How does a small protein grip a surface where acidic, basic and aromatic side chains lie close together? A charge that suits one spot may be repelled at the next, while exposed rings offer surfaces to cover. That is the problem posed by a PF14277 domain protein from Eubacteriales, approached here with a 75-residue minibinder. All structures and binding changes are computed predictions, not laboratory measurements.

Target sequence: MTSTTDKLVILFVFDIMEMQLTEDSVLDICCNENNWMLYIDCKEAFSELVDAALISMTPNNSNGRPLYAITNDGSQCLASFYTRIPSHLRDMITDYVRSNRLRVRKQQEYFSDYYKNQDGSYSVILKIFDGNQTILDLKLNVATRQTAKWIFKNWGDKASQVYGSIHELLMD

Starting binder: MDEKEKELKSISVLNIEDVIEEYKSLGYELSTYKAKSENGKEIEILAAKSGDYYYHFYIDRERNKLVYQNKTEVQ

Folding the sequences together gives this model.
Amino acid sequence: MTSTTDKLVILFVFDIMEMQLTEDSVLDICCNENNWMLYIDCKEAFSELVDAALISMTPNNSNGRPLYAITNDGSQCLASFYTRIPSHLRDMITDYVRSNRLRVRKQQEYFSDYYKNQDGSYSVILKIFDGNQTILDLKLNVATRQTAKWIFKNWGDKASQVYGSIHELLMD
Amino acid sequence: MDEKEKELKSISVLNIEDVIEEYKSLGYELSTYKAKSENGKEIEILAAKSGDYYYHFYIDRERNKLVYQNKTEVQ
């Protein structure tokens, strides 16, 4: 069983971010960036919040990705138990959101990944989302891990320009 | 957290296959085992042995990531 505090922290993040979040964003925010809880505990708490309908996946058009939002029941649960989150931790979460909301929103728009193929080459997956819809979905084959890793790391900086350039070329 | 743990954490959310190749090239002896979470759920762990320590990573197959957890001493 996961900590009640872990669940409340996740609910507070959703509440104060005031936006839909992917599970990946929640894991990054709570674990990778801030170490507010362990990665495994966050995954379990997130799943339990979904099962209890305290957060829910928004409707997804085909080919999209899951986005989640706090429900009315989740907001009421948070309001009832708000003070069980230590005040220092609530301050840290509030400061984080103030500094990072725009960045998190932008990061959710761009997705990249890579994997090794059986023949030793690499596939690089590059996506752009508009809300829960995929508006660009590219797969590149590259020869080396170094090339795949470079593209993966730089996609966030390049995505908008790539999208625009593709449209210019194909539309005119 | 020691310097090796910091390094492992900084790369631990990368692609599983890529991390495995890198760890093998660095000389880690790799193995996997199954364990139980606090909720009794079966989870998969990758153990990387180097010197006096095992370094343990949660295997997130849904996301194709290894996530560093902790280290233990070799007995």

Each variant is made from, and compared with, the best design so far, called the parent.

Q: Evaluate K41N: is the predicted binder better, worse or equivalent?

A: Better. The binder's Lys41, on its second strand, has no steady contact, whereas Asn41 hydrogen bonds to the target's Glu44. The shorter amide seems well placed for this acid. Binder Glu17 stops packing on target Lys116, but K41N is carried forward.

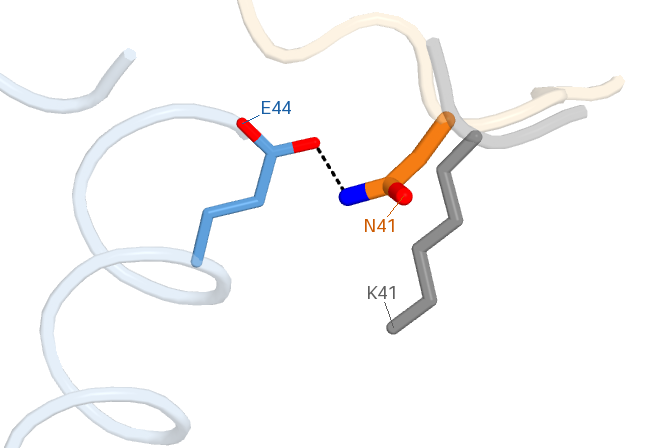
K41N beside target Glu44, with the old side chain gray, the new one orange and target residues blue. Dashes in these pictures mark polar contacts in a single prediction; the text counts only contacts that most of the models share.

Q: Would you keep the S37D+R63N variant or drop it?

A: Drop it; predicted binding suffers greatly, and no reliable pose emerges. In the parent, binder Ser37 hydrogen bonds to target Glu44, and binder Arg63 forms salt bridges with target Glu23 and Asp24. Adding negative charge near one acidic patch and removing positive charge near another could each be costly.

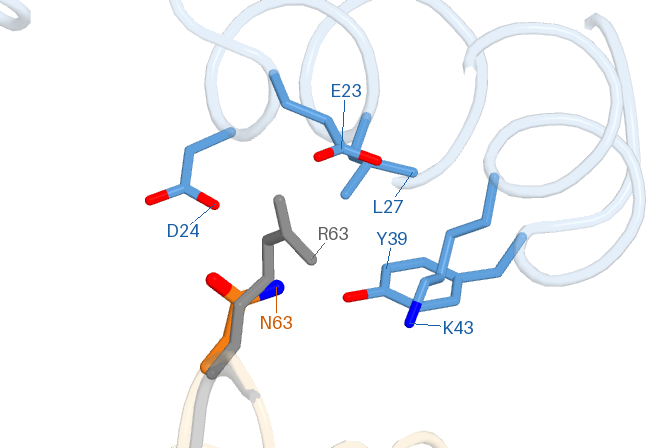
R63N, laid onto the parent's pose, with target Glu23, Asp24, Leu27, Tyr39 and Lys43.

Q: What would you expect K65M+V67Y to do to the strength of binding, if anything?

A: Probably weaken it sharply, and the variant cannot be placed with confidence. On the parent's fourth strand, Lys65 only grazes target Asn32 and Tyr39, while Val67 packs on that tyrosine. A bulky ring at 67 may crowd it, though the loss of the lysine could also matter.

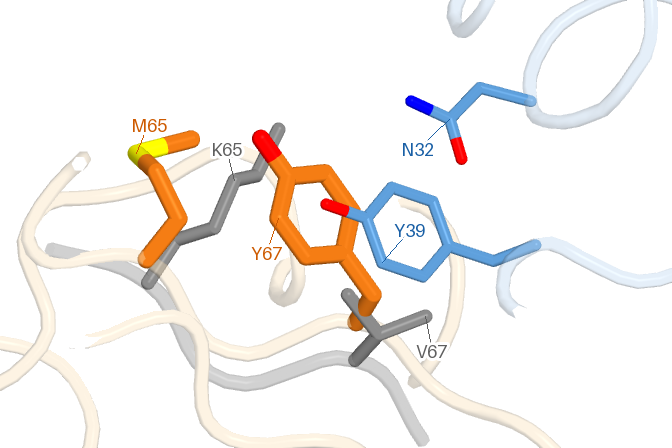
K65M+V67Y with target Asn32 and Tyr39.

Q: Which direction does the predicted affinity move with E38K+N39A?

A: Upward. The binder's loop residue Glu38 sits near a like charge, target Asp41, and Lys38 turns that repulsion into a salt bridge. Binder Ala39 gives up the asparagine's hydrogen bonds to target Met1, Thr2 and Glu48, but packs on Glu44 and bonds to it through the backbone. The charge reversal is a plausible cause, though it is not tested alone. Both substitutions enter the parent.

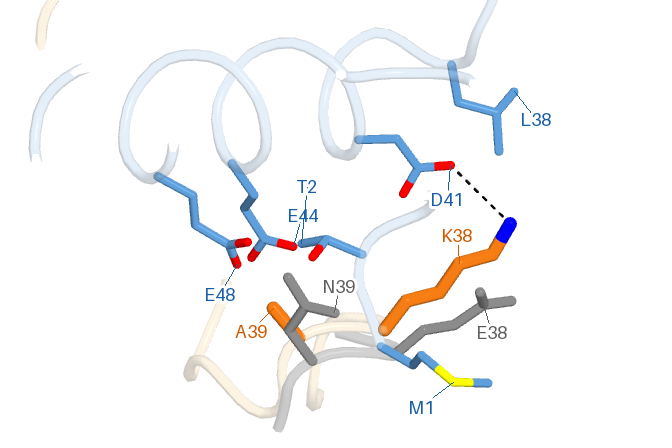
E38K+N39A with target Met1, Asp41, Glu44 and Glu48.

Q: Characterise the modelled effect of I43Q+E62A on binding.

A: Unfavourable. Binder Ala62 removes a glutamate close to target Glu23, and Gln43 on the second strand still packs on target Ile40. Yet the pose shifts, breaking the links from binder Ser37 to target Glu44 and from binder Lys38 to target Asp41. A polar amide may be a poorer partner for Ile40 than isoleucine is.

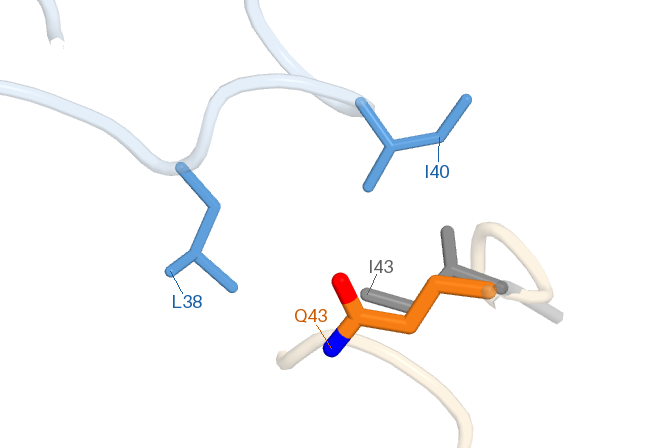
I43Q with target Leu38 and Ile40, the parent laid onto the new pose.

Q: Is K38A+N41R predicted to give a better, worse or equivalent binder?

A: A far worse one. Binder Ala38 keeps its backbone bond to target Met1 but loses the salt bridge to Asp41. Binder Arg41 merely brushes target Glu44, where asparagine made a hydrogen bond. As with the original lysine, a long positive side chain at 41 finds no firm partner.

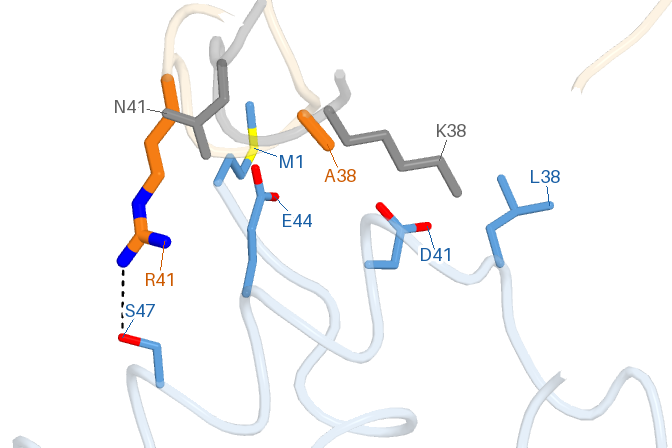
K38A+N41R with target Met1, Asp41, Glu44 and Ser47.

Q: Would you keep N15P+A39K or drop it?

A: Keep it; predicted binding improves, and this becomes the parent. In a binder loop, Asn15 only skims target Asp113 and Tyr114, whereas Pro15 packs on Tyr114 and Phe152. Binder Lys39 lies against target Glu44, forms a salt bridge with Glu48 and hydrogen bonds to Ser3. Proline suits aromatic faces and lysine suits acids, so either may contribute.

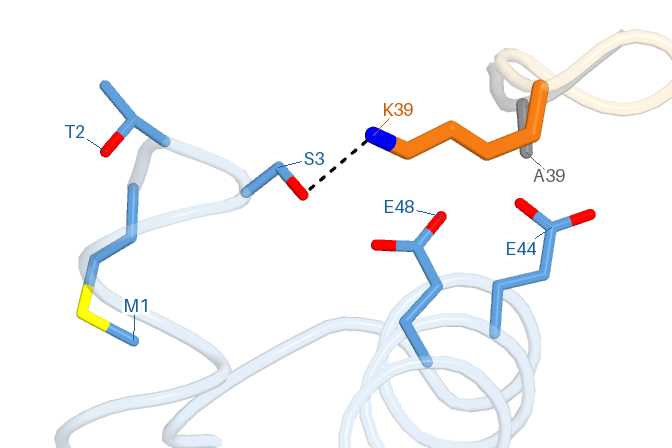
A39K with target Ser3, Glu44 and Glu48.

Q: What would you expect from E17D+E22K?

A: Probably weaker binding. Both positions lie on the binder's second helix. Glu17 has only glancing contact with target Tyr115 and Lys116, and Asp17 has none that lasts. The likelier cost is at 22, where glutamate forms a salt bridge with target Arg145 and lysine, sharing the arginine's charge, makes no steady contact.

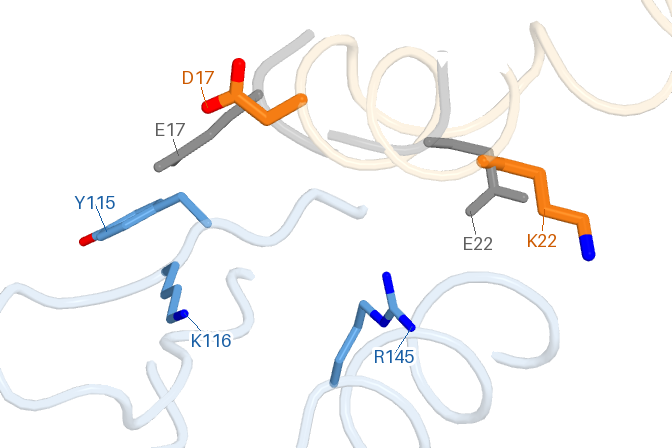
E17D+E22K with target Tyr115, Lys116 and Arg145.

Q: Which way does the computed affinity go with R63W+K65E?

A: Steeply downward, with no trustworthy pose. Tryptophan cannot replace the salt bridges from binder Arg63 to target Glu23 and Asp24, and binder Glu65 puts an acid where lysine lay near target Asp28. Both substitutions plausibly make the binder a poorer match for this acidic stretch.

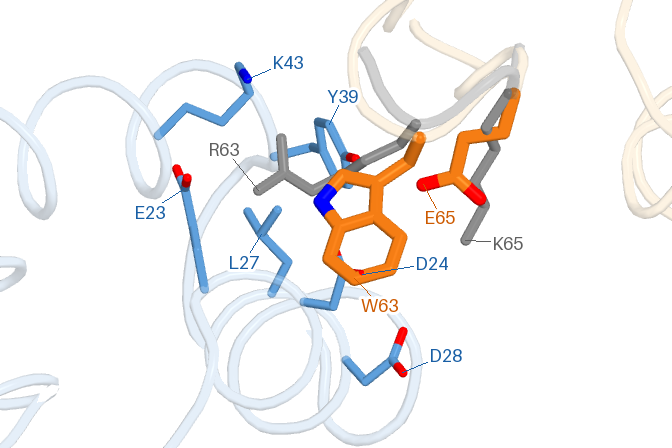
R63W+K65E, laid onto the parent's pose, with target Glu23, Asp24, Leu27 and Asp28.

Q: How would you characterise the predicted effect of Y58S?

A: Unfavourable: binding suffers. From the binder's third strand, Tyr58 packs across target Tyr39, Ile40 and Lys43. Serine reaches only Tyr39, and the salt bridge from binder Lys38 to target Asp41 also disappears. This lone substitution suggests that the ring's broad surface helps seat the binder.

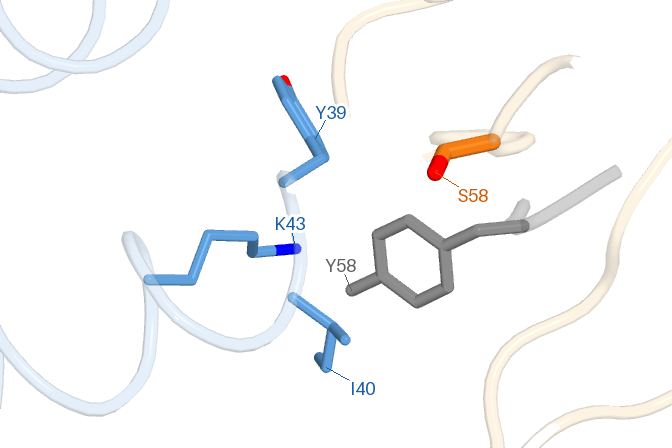
Y58S with target Tyr39, Ile40 and Lys43.

Q: Evaluate L14Y+V67G: better, worse or equivalent in prediction?

A: Better, and both are carried forward. The binder's loop residue Tyr14 packs on target Lys149 and Phe152, as leucine did, while Gly67 all but leaves target Tyr39. Elsewhere, Lys9 on the binder's first helix gains hydrogen bonds to the target's Cys31 backbone and Asn35. A broader ring at 14 or less bulk at 67 may let the binder settle more closely.

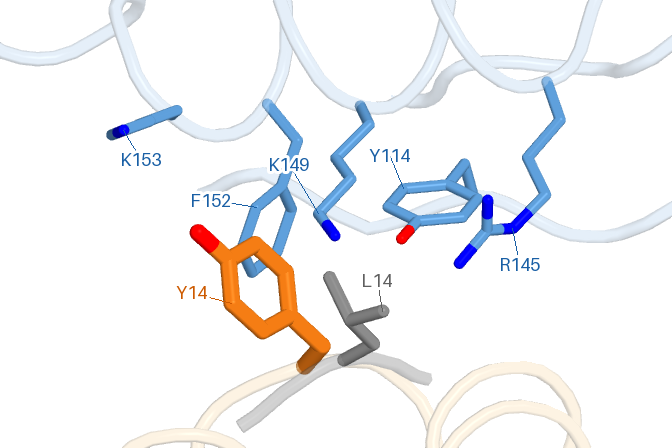
L14Y with target Tyr114, Arg145, Lys149, Phe152 and Lys153.

Q: Keep E17A+G67Q, or drop it?

A: Either way; predicted binding hardly shifts, so the parent stays. Binder Ala17 gives up only a faint contact with target Lys116. Binder Gln67 packs on and hydrogen bonds to target Tyr39, but binder Asp60 stops packing on Tyr39 and Lys43. Gains and losses may cancel, and glycine is evidently not essential at 67.

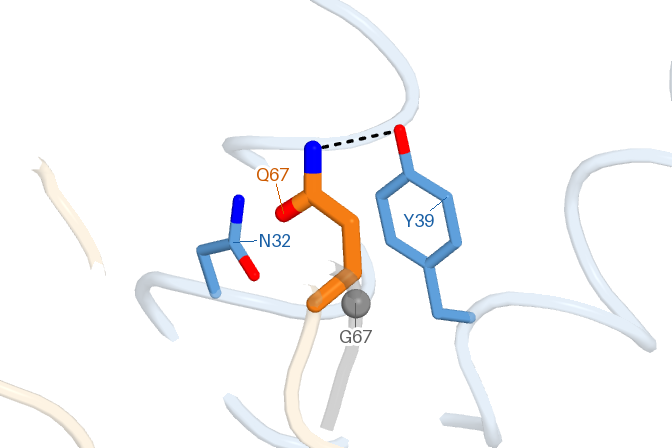
G67Q with target Asn32 and Tyr39.

Q: What do you expect R63D to do to binding?

A: Probably weaken it. In this parent, the binder's loop residue Arg63 forms a salt bridge with target Asp24, packs on Leu27 and hydrogen bonds to Tyr39. Aspartate gains a salt bridge with target Lys43 but sits near the like charges of Glu23 and Asp24. Tested alone, the swap suggests that arginine's charge and reach are worth more than the new pairing.

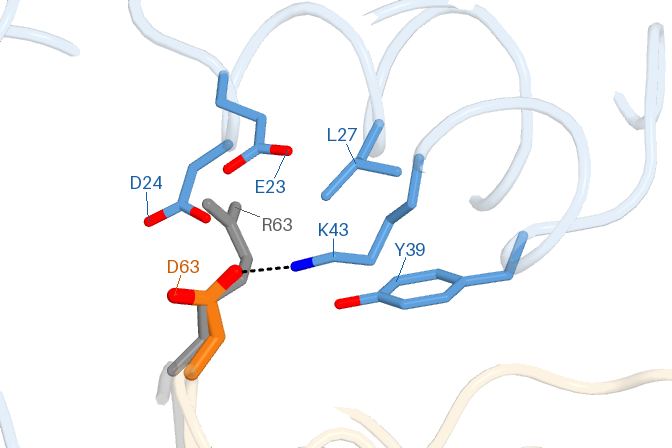
R63D with target Glu23, Asp24, Leu27, Tyr39 and Lys43.

Q: Where does the predicted affinity move with S37D+K38L?

A: Far downward. On the binder's first strand, Asp37 replaces serine's hydrogen bond to target Glu44 with a like-charge encounter, and binder Asn41 loses its bond to that acid too. Binder Leu38 packs on target Met1 and Glu44 but forfeits the salt bridge with Asp41. Either substitution could account for much of the loss.

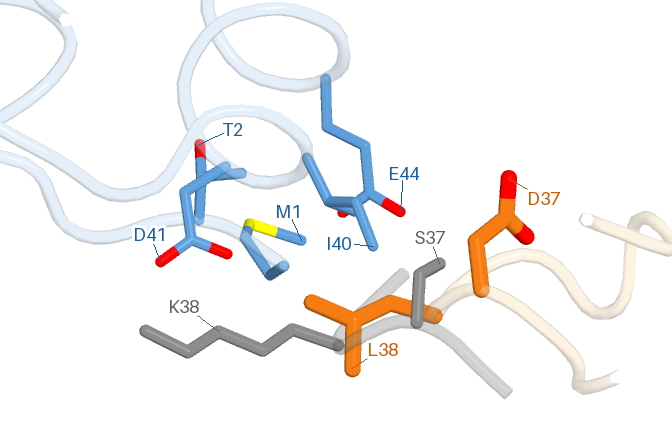
S37D+K38L with target Met1, Asp41 and Glu44.

Q: Characterise the computed effect of Y14F.

A: Neutral: binding is essentially unaltered, and the parent stays. Binder Phe14 keeps the packing on target Lys149 and Phe152 and also touches Lys153. The tyrosine's hydroxyl appears dispensable.

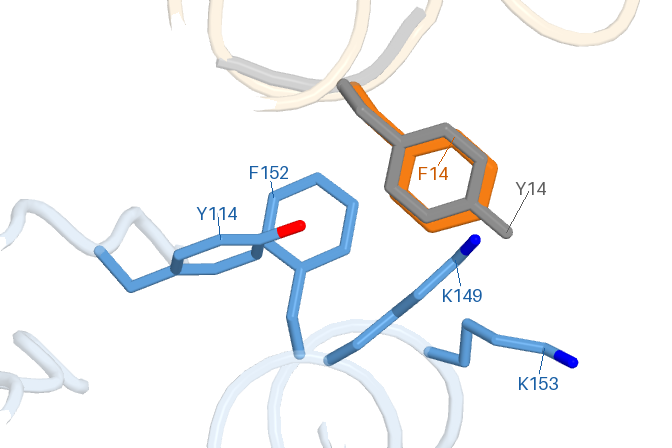
Y14F with target Tyr114, Lys149, Phe152 and Lys153.

The best design overall carries L14Y+N15P+E38K+N39K+K41N+V67G. It has a confidently modelled interface and is predicted to bind far better than the starting binder.

Final binder: MDEKEKELKSISVYPIEDVIEEYKSLGYELSTYKAKSKKGNEIEILAAKSGDYYYHFYIDRERNKLGYQNKTEVQ

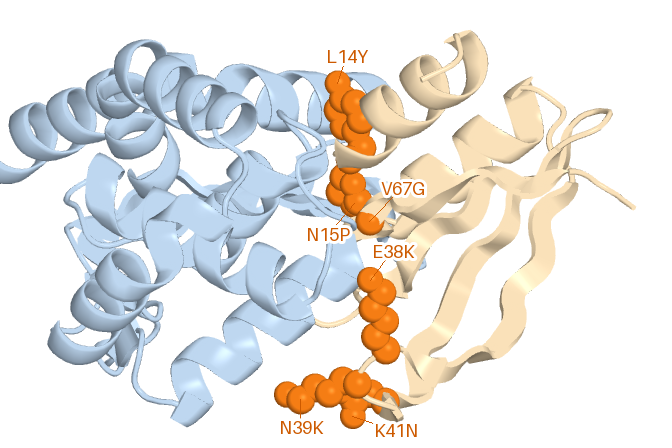
The final complex, with the target pale blue, the binder pale orange and side chains that differ from the start as orange spheres.

What does this target want from a binder? Facing its Asp41, Glu44 and Glu48, the predictions favor lysines at binder positions 38 and 39, flanked by the neutral hydrogen bond donors Ser37 and Asn41. They favor binder Arg63 against target Asp24, and retain binder Asp18 and Glu22 against target Arg145 and binder Asp60 against target Lys43.

For packing, they favor a ring at binder position 58 and isoleucine at 43 over the target's Tyr39 and Ile40 patch. Tyrosine or phenylalanine at binder position 14, with proline at 15, covers the region around target Tyr114, Lys149 and Phe152. Binder position 67 accepts glycine or glutamine, and 17 appears to contribute little.

The clearest things to avoid, on these predictions, are an acid at binder position 63 and a shrunken side chain at 58, along with a return to lysine at 41. Paired substitutions also caution against an acid at 37, losing Lys38 or Lys65, arginine at 41, a positive charge at 22 and a bulky ring at 67.